# Designing an antibody Fv against a putative gamma-glutamylcyclotransferase

The target is a putative bacterial gamma-glutamylcyclotransferase: MNKLFVYGTLVPGRANEHWLKNIGGTFTPATLYGVLIADGWGAAQGYPAILPCEPDSGVGEAVAGVVFASDELPAHWRALDDFEGEGYERIKVRVRLDDGTLDEAWVYALRVDDERRAKLLAGELD

The starting Fv, numbered sequentially along each chain: VH: QVQLQQSGTELVMPGASVKMSCKASGYTFKKYTMHWVKQRPGQGLEWIGSINPRNGETSHNEKFKGKATLTVDESSSTAYMQLSSLTSEDSAVYFCSRDYDGMYYFTYWGQGTSVTVSS VL: DIVLTQSPAILSVSPGERVSFSCRASQNLYPFLHWYQQRTNESPRLIIKYASLLQSGIPSRFSGSGSGTDFTLSINSVESEDIADYYCQQSSDETLTFGGGTKLELK

In silico complex, binder last:
């Protein structure tokens, strides 16, 4: 799967757009359901982290971004993982495209254990 | 409840400076970027710039570099904007607004500070 | 800077009518366009984020559509409380910009 959902500084026009634009590929609007957390690695840069969750879970919101698709992504995953750092993990998610269909993509999500995840989803952190 | 309370109306002389405040409550001040927006009568909205309270880093619309200086005082959860070398073009209402955690849309707005530069 | 062009400058409609506001961008914004309502003597109020996502607390008669360079805000059946100025704002670029606004009036 050669697709990455981005919603922060990797988006075209944002501070780190060069990472994906230099790979070359297509960007397609999409939505990922989740909770935005100010307390991730990117929080010092004003860049939120996401905790993906189910649309019918009663928590979270639709987060808009773009899916970057490129057959060249496999050659770049290590560099992207290093850029995002240990505070994030790359996980598979389902995203909703503008036409209403679901697609699969990778996303860099906040790396948390189950206990901290439960606290964040319960709103115990800002 | 998130609240942004702005300082009161300013009547000022040309060439002077004015410093206005935006006091935040109901959230963790240092976790969210604060933005400033100008609105002149009969004109639309202009983004002035932003400040990240975590580290004091600022970003400005090029039109306002040298005009607007953005600062924060984390201990009082207050953001400040100083306008320098005032002219009649600076007469406007100025809003502070908090973005949604770096997502660059504005969910919470102050009530505005009106600045009138006497001619 | 990204230029946002809103048209028309003024919309005059009767209560109950459907109305649409146009925002055109000078370059591709993907979905990174947002809509605000500003009633007289009030602060702006976010109504639509990311072109089409309705903000919490906003009536369902409001909707947004579009991507790329052409975006539309719609009110299904205009009510008197909808009388306001409407602005689009892009967040695709580090320099944020607003459109010039469209004034909604009742006939």
């Amino acid at each position: 799967m050669n697709k990455l959902f981005v919603y922060g500084t990797l988006v075209p026009g944002r501070a780190n757009e060069h990472w994906l634009k230099n790979i070359g590929g297509t960007f397609t609007p999409a939505t990922l359901y989740g909770v935005l957390i100010a307390d991730g690695w990117g929080a010092a840069q004003g860049y939120p982290a996401i905790l993906p969750c189910e649309p019918d879970s009663g928590v979270g919101e639709a987060v808009a971004g773009v899916v970057f698709a490129s057959d060249e992504l496999p050659a770049h995953w290590r560099a992207l993982d290093d850029f995002e750092g240990e505070g994030y993990e790359r996980i598979k998610v389902r995203v909703r495209l503008d036409d209403g269909t679901l697609d699969e993509a990778w996303v860099y999500a906040l790396r948390v254990d189950d206990e901290r995840r439960a606290k964040l989803l319960a709103g115990e952190l800002d | 409840q998130v609240q942004l309370q702005q300082s009161g109306t300013e009547l000022v002389m040309p060439g002077a400076s004015v410093k206005m405040s935006c006091k935040a409550s109901g959230y963790t001040f240092k976790k969210y970027t604060m933005h400033w927006v100008k609105q002149r009568p009969g004109q639309g909205l202009e983004w002035i710039g932003s400040i990240n309270p975590r580290n004091g880093e600022t970003s400005h619309n090029e039109k306002f570099k040298g005009k607007a200086t953005l600062t924060v005082d984390e201990s009082s959860s207050t953001a400040y904007m100083q306008l320098s070398s005032l002219t009649s073009e600076d007469s406007a209402v100025y809003f502070c607004s908090r973005d949604y955690d770096g997502m660059y849309y504005f969910t919470y707005w102050g009530q505005g500070t009106s600045v009138t530069v006497s001619s | 800077d990204i230029v946002l062009t809103q048209s028309p400058a003024i919309l005059s409609v009767s209560p109950g009518e459907r109305v649409s506001f146009s925002c055109r961008a000078s370059q591709n914004l993907y979905p990174f366009l947002h809509w605000y309502q500003q009633r007289t003597n009030e602060s702006p109020r976010l109504i639509i984020k990311y072109a089409s996502l309705l903000q919490s607390g906003i009536p369902s008669r409001f909707s947004g559509s579009g991507s790329g360079t052409d975006f539309t805000l719609s009110i299904n059946s205009v009510e008197s409380e909808d009388i306001a100025d409407y602005y689009c704002q892009q967040s695709s670029d580090e320099t944020l910009t607003f459109g010039g606004g469209t004034k909604l009036e009742l006939k």

All structures and binding outcomes here are predictions, with no experimental measurements behind them.

1. Here is the binder carrying heavy-chain Thr28Leu and light-chain Tyr30His, which is predicted to underperform the starting design. Thr28 (CDR-H1) only grazes target Asp126, whereas Tyr30 (CDR-L1) lies against target Pro12, Phe27 and Val66. The mutant has no reliable pose. Histidine may suit that nonpolar patch less well, but the two effects cannot be separated. The starting design remains the current lead.

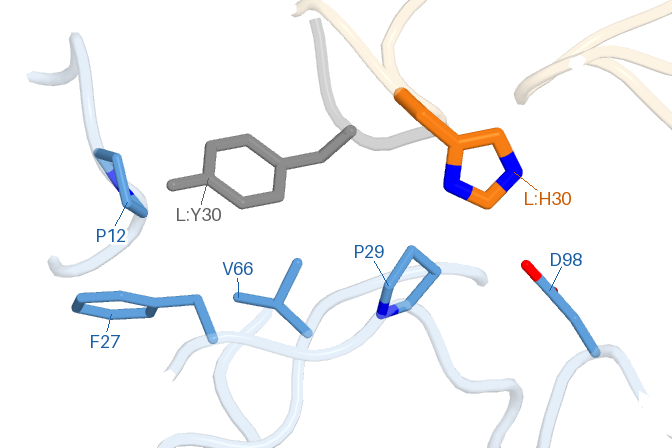
Light-chain Tyr30His overlaid on the earlier pose near target Pro12, Phe27 and Val66, with the old side chain gray, the new orange and target residues blue. Dashes in these pictures mark polar contacts in a single prediction; some don't hold up in repeat predictions, and the text doesn't count them.

2. Heavy-chain Tyr104Lys, in CDR-H3, is predicted to weaken binding. The tyrosine rests against target Arg14, while the mutant cannot be placed with confidence. A positive charge beside that arginine is a plausible cause, and the replacement is dropped.

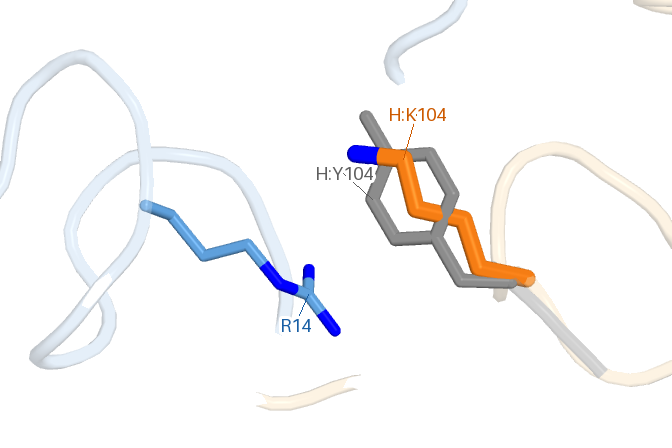
Heavy-chain Tyr104Lys overlaid on the earlier pose beside target Arg14.

3. Let's talk about light-chain Ser91Gly, in CDR-L3. It helps predicted binding. Both residues hydrogen-bond to target Arg14 through their backbone, so that bond needs no side chain. Heavy-chain Tyr100 trades target Glu61 for Ala38 and Pro48, and heavy-chain Asp101 reaches target Gly46. Glycine may let the loops settle differently. This mutant becomes the current lead.

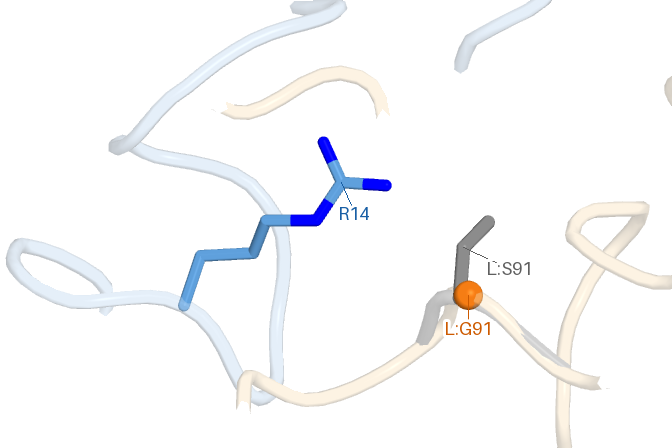
Light-chain Ser91Gly beside target Arg14.

4. If the binder is given light-chain Leu53Asn, it will likely bind far worse. Leu53 (CDR-L2) sits against Ala62 on a target strand, and with asparagine no dependable pose emerges. A polar amide is probably a poor partner for alanine's methyl group. Leucine stays.

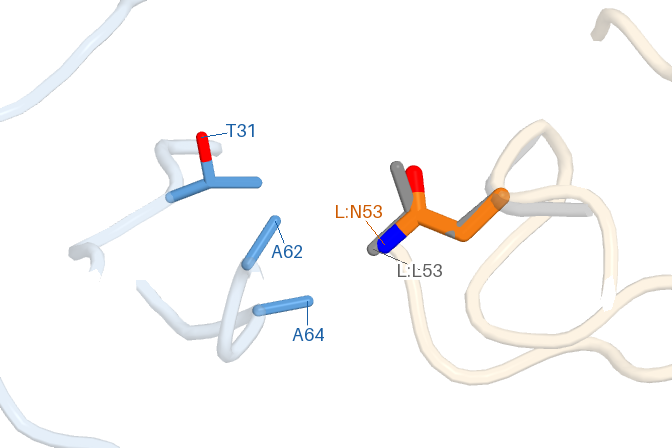
Light-chain Leu53Asn near target Thr31, Ala62 and Ala64.

5. If light-chain Asp93Ser is introduced, predicted binding stays about the same. Either residue at this CDR-L3 position merely brushes target Gly13, so the charge appears to matter little. The current lead is unchanged.

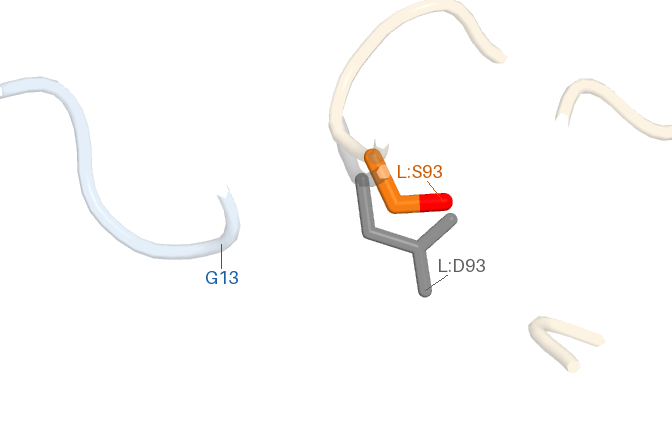
Light-chain Asp93Ser beside target Gly13.

6. Next is the binder carrying heavy-chain Lys31Phe, which falls far below the current lead in predicted binding. Lys31 (CDR-H1) contacts target Ala38, forms a salt bridge with target Asp39 and hydrogen-bonds to the backbone of target Asp126. Phenylalanine can make neither polar interaction, which may explain why its pose is uncertain. Lysine stays.

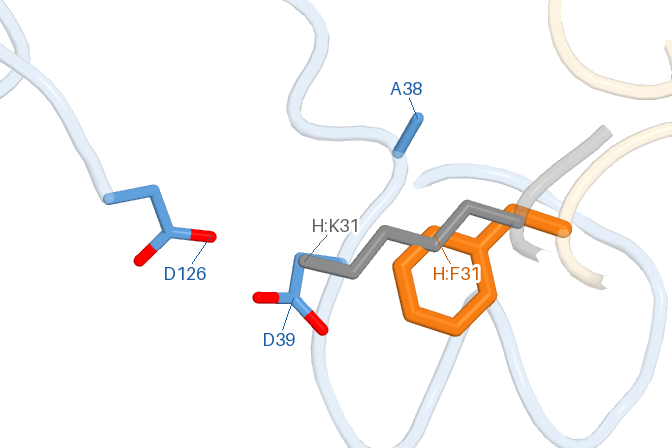
Heavy-chain Lys31Phe near target Ala38, Asp39 and Asp126.

7. Heavy-chain Arg54Tyr and Asp101Leu, together with light-chain Ser92Arg and Asp93Ser, are predicted to strengthen binding. In CDR-H2, position 54 exchanges a salt bridge with target Asp39 for packing against Ala44 in a helix. In CDR-H3, position 101 moves from target Gly46 to Leu36, Ala38 and Pro48, a nonpolar patch that should suit leucine, although heavy-chain Tyr100 leaves Pro48. In CDR-L3, Ser92 only skims the target, whereas Arg92 lies against target Pro12, hydrogen-bonds to its backbone and uses its own backbone to bond to target Arg14. Ser93 still just grazes target Gly13. No single replacement can take the credit, and all four enter the current lead.

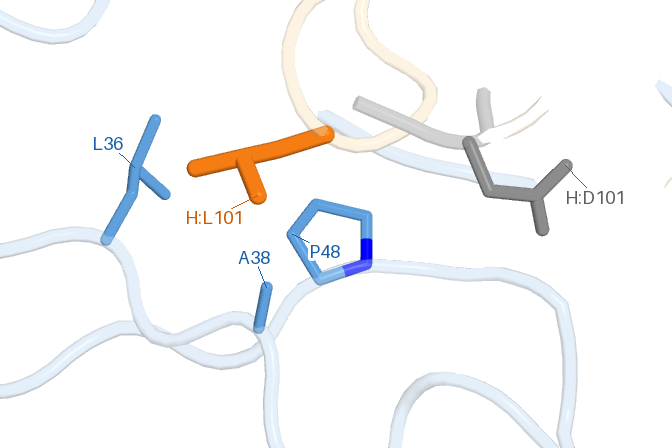
Heavy-chain Asp101Leu near target Leu36, Ala38 and Pro48, with the old binder overlaid on the new pose.

8. Consider heavy-chain Tyr104Trp with light-chain Phe32Leu. The pair badly hurts predicted binding. Tyr104 leans on target Arg14, and Phe32 (CDR-L1) covers target Val11, Gly65 and Val66. The mutant yields no trustworthy pose. Tryptophan may be too bulky, or leucine may cover too little surface; neither is kept.

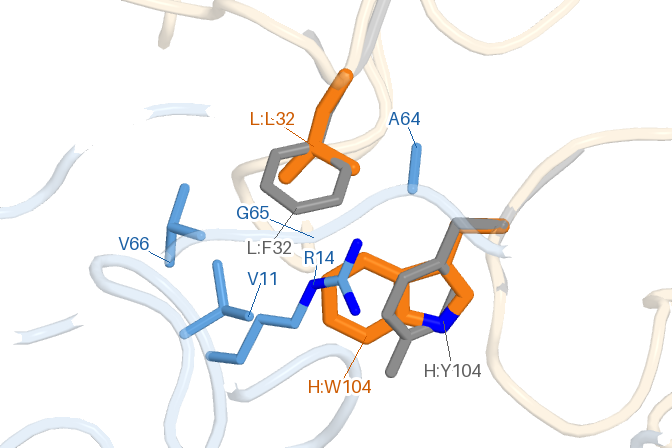
Light-chain Phe32Leu and heavy-chain Tyr104Trp overlaid on the earlier pose near target Val11, Arg14, Gly65 and Val66.

9. Given heavy-chain Lys31Arg and Leu101Gln plus light-chain Tyr30Leu and Gly91Ser, the binder will likely bind far worse. Arg31 keeps target Asp126 but loses Ala38. Gln101 gains a hydrogen bond to the backbone of target Leu36 but loses Pro48. Leu30 retains target Pro12 and Val66 without Phe27. Ser91 keeps the backbone bond to target Arg14, but heavy-chain Tyr104 and light-chain Glu94 stop packing there. The scattered losses may add up, and all four replacements are dropped.

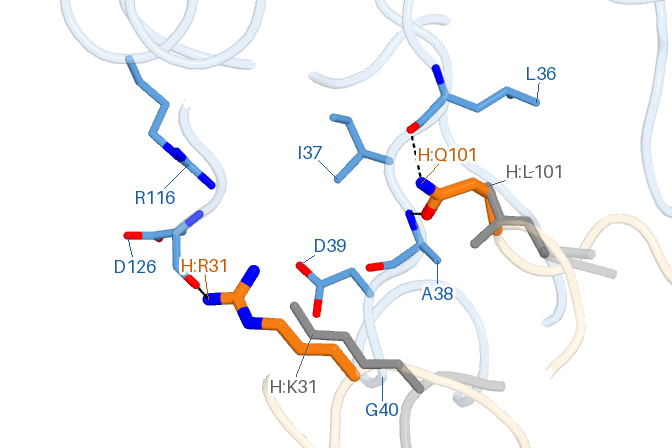
Heavy-chain Lys31Arg and Leu101Gln near target Leu36, Ala38, Asp39 and Asp126.

10. If light-chain Pro31Ala is introduced, binding is expected to stay about the same. Pro31 (CDR-L1) touches target Pro29 and Ala64, while alanine makes no lasting contact. Neighboring light-chain Phe32 picks up target Ala64, perhaps compensating. The current lead keeps proline.

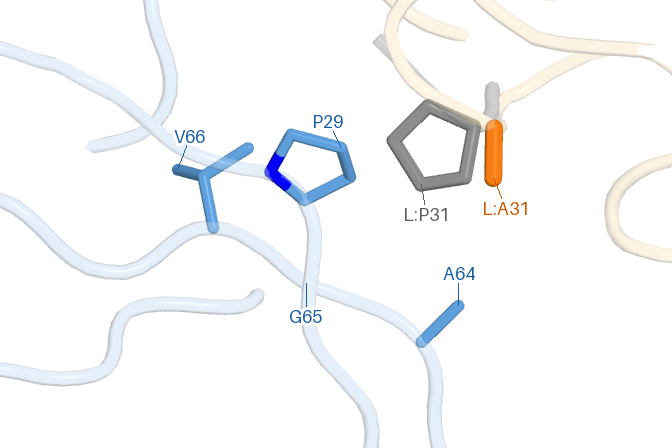
Light-chain Pro31Ala near target Pro29 and Ala64.

11. Here is the binder carrying heavy-chain Thr33Pro, which outperforms the current lead in predicted binding. Neither residue at this CDR-H1 position steadily touches the target, and light-chain Lys49 loses its salt bridge to target Glu61. The contacts do not explain the gain, though proline might stiffen the loop. The replacement is carried forward.

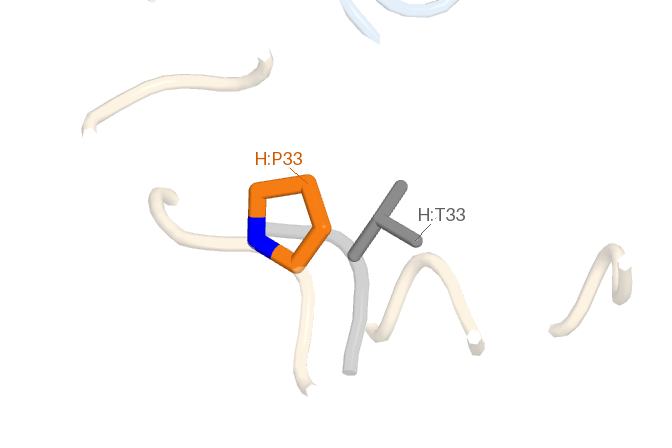
Heavy-chain Thr33Pro, with no target residue close enough to be drawn.

12. Heavy-chain Asn52Ile and Tyr100Phe, with light-chain Pro31Phe and Ser93Asp, are predicted to weaken binding sharply. Phe100 (CDR-H3) lacks the hydroxyl for tyrosine's hydrogen bond to target Glu61 and lies against target Leu36 and Pro48 instead. Phe31 keeps target Pro29 but swaps Ala64 for Val66. Positions 52 (CDR-H2) and 93 lose faint contacts with target Gly46 and Gly13, respectively. Light-chain Phe32 gains packing on target Arg14 as light-chain Glu94 loses it. The cause cannot be isolated, and the current lead stands.

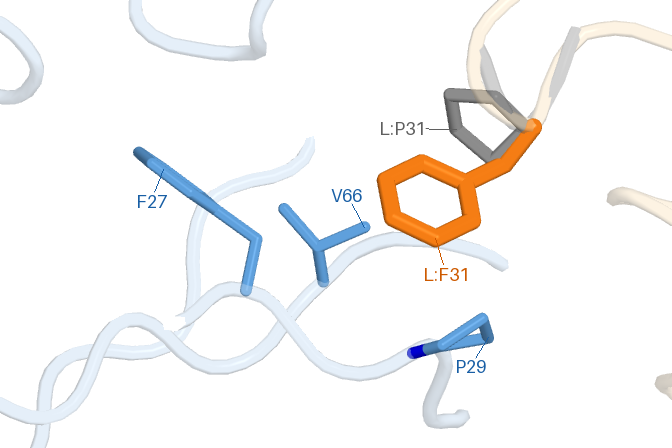
Light-chain Pro31Phe near target Phe27, Pro29 and Val66, with the old binder overlaid on the new pose.

13. Let's talk about heavy-chain Tyr104Leu with light-chain Pro31Ala. Together they help predicted binding. Position 104 shifts from target Arg14 to Tyr47, whose ring offers leucine a nonpolar face. Ala31 only grazes target Pro29, and light-chain Phe32 again takes up target Ala64. Light-chain Glu94 trades packing on target Ala15 for Tyr47. Heavy-chain Asn52 gains a hydrogen bond to the backbone of target Ala43, while heavy-chain Met103 leaves target Leu36. Since Pro31Ala alone made little difference on an earlier lead, Leu104 is the likelier contributor. Both join the current lead.

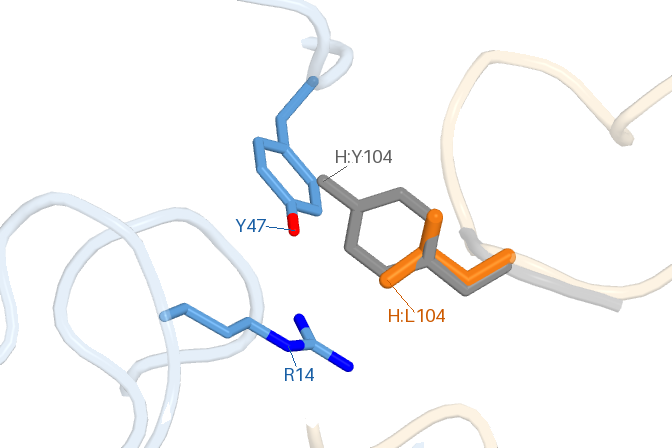
Heavy-chain Tyr104Leu near target Arg14 and Tyr47.

14. If the binder is given heavy-chain Leu101Phe and Gly102Ile, it will likely bind far worse. Phe101 keeps target Pro48 but leaves Leu36 for Gly46 and Tyr47. Gly102 hardly meets the target, whereas Ile102 presses against target Gly8, Tyr47 and Pro48 and bonds through its backbone to target Arg14. However, heavy-chain Asn52, Asn55 and Tyr100 lose their hydrogen bonds to target Ala43, Ala44 and Glu61, respectively. The extra bulk in CDR-H3 may displace these partners. Neither replacement is kept.

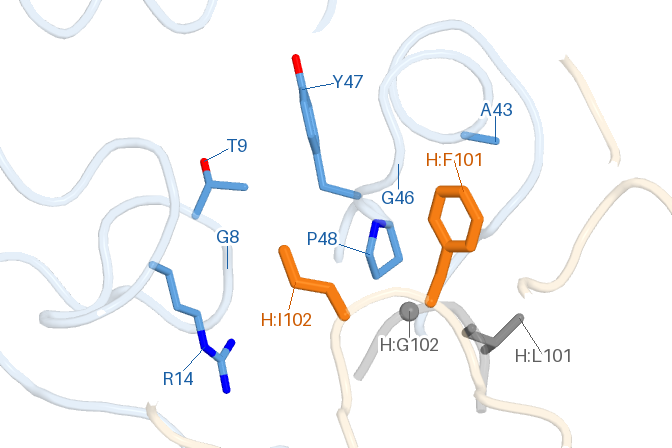
Heavy-chain Leu101Phe and Gly102Ile near target Gly8, Arg14, Gly46, Tyr47 and Pro48.

15. If light-chain Phe32Ile is introduced, predicted binding weakens greatly. Phenylalanine spans target Val11, Ala64 and Gly65, while isoleucine only brushes target Val11 and Arg14. Heavy-chain Leu104 and light-chain Glu94 also slip from target Tyr47 toward Arg14 and Ala15, respectively. A flat ring seems to fit this surface better than a branched chain, consistent with mutant 8. Phenylalanine stays.

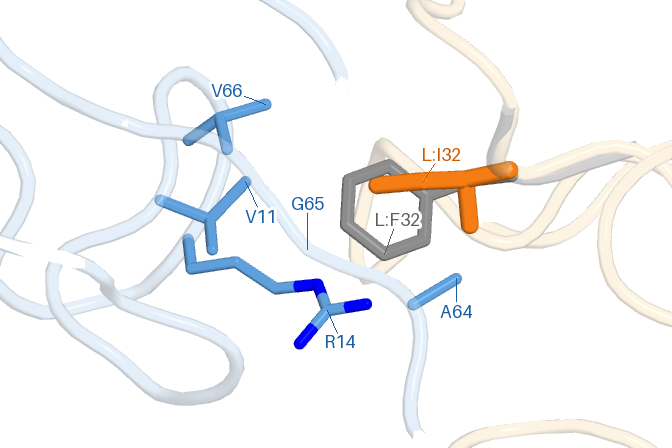
Light-chain Phe32Ile near target Val11, Arg14, Ala64 and Gly65.

The best design overall is mutant 13, which has a confidently modelled interface and is predicted to bind far better than the start. It carries heavy-chain Thr33Pro, Arg54Tyr, Asp101Leu and Tyr104Leu, and light-chain Pro31Ala, Ser91Gly, Ser92Arg and Asp93Ser.

Its sequence is: VH: QVQLQQSGTELVMPGASVKMSCKASGYTFKKYPMHWVKQRPGQGLEWIGSINPYNGETSHNEKFKGKATLTVDESSSTAYMQLSSLTSEDSAVYFCSRDYLGMLYFTYWGQGTSVTVSS VL: DIVLTQSPAILSVSPGERVSFSCRASQNLYAFLHWYQQRTNESPRLIIKYASLLQSGIPSRFSGSGSGTDFTLSINSVESEDIADYYCQQGRSETLTFGGGTKLELK

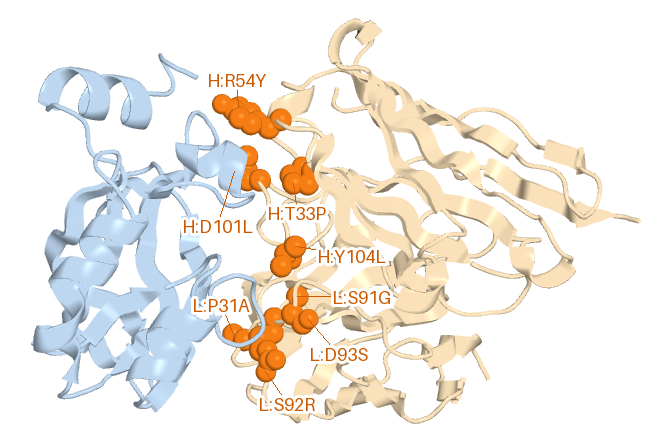
The final complex, with the target pale blue, the binder pale orange and side chains that differ from the start as orange spheres.

What does this target want from a binder? In the light chain, the predictions favor aromatic rings at 30 and 32, over target Pro12, Phe27, Val11 and the Ala64–Val66 strand, and nonpolar leucine at 53. Gly91 and Arg92 hydrogen-bond to the target's Pro12–Arg14 loop, with Glu94 engaging target Ala15 and Tyr47. Light-chain positions 31 and 93 tolerate small residues.

In the heavy chain, the predictions favor medium-sized nonpolar side chains at 101, 103 and 104, against target Leu36, Pro48, Tyr7 and Tyr47. Around them sit Lys31 at target Ala38 and Asp126, Tyr100 bonded to target Glu61, and Asn52, Tyr54 and Asn55 at the Ala43–Ala44 helix. Pro33 is preferred without touching the target.

The predictions argue against losing the ring at light-chain 32, or placing asparagine at light-chain 53, phenylalanine at heavy-chain 31 or lysine at heavy-chain 104. They also disfavor enlarging heavy-chain 101 and 102 together, even though that creates new contacts.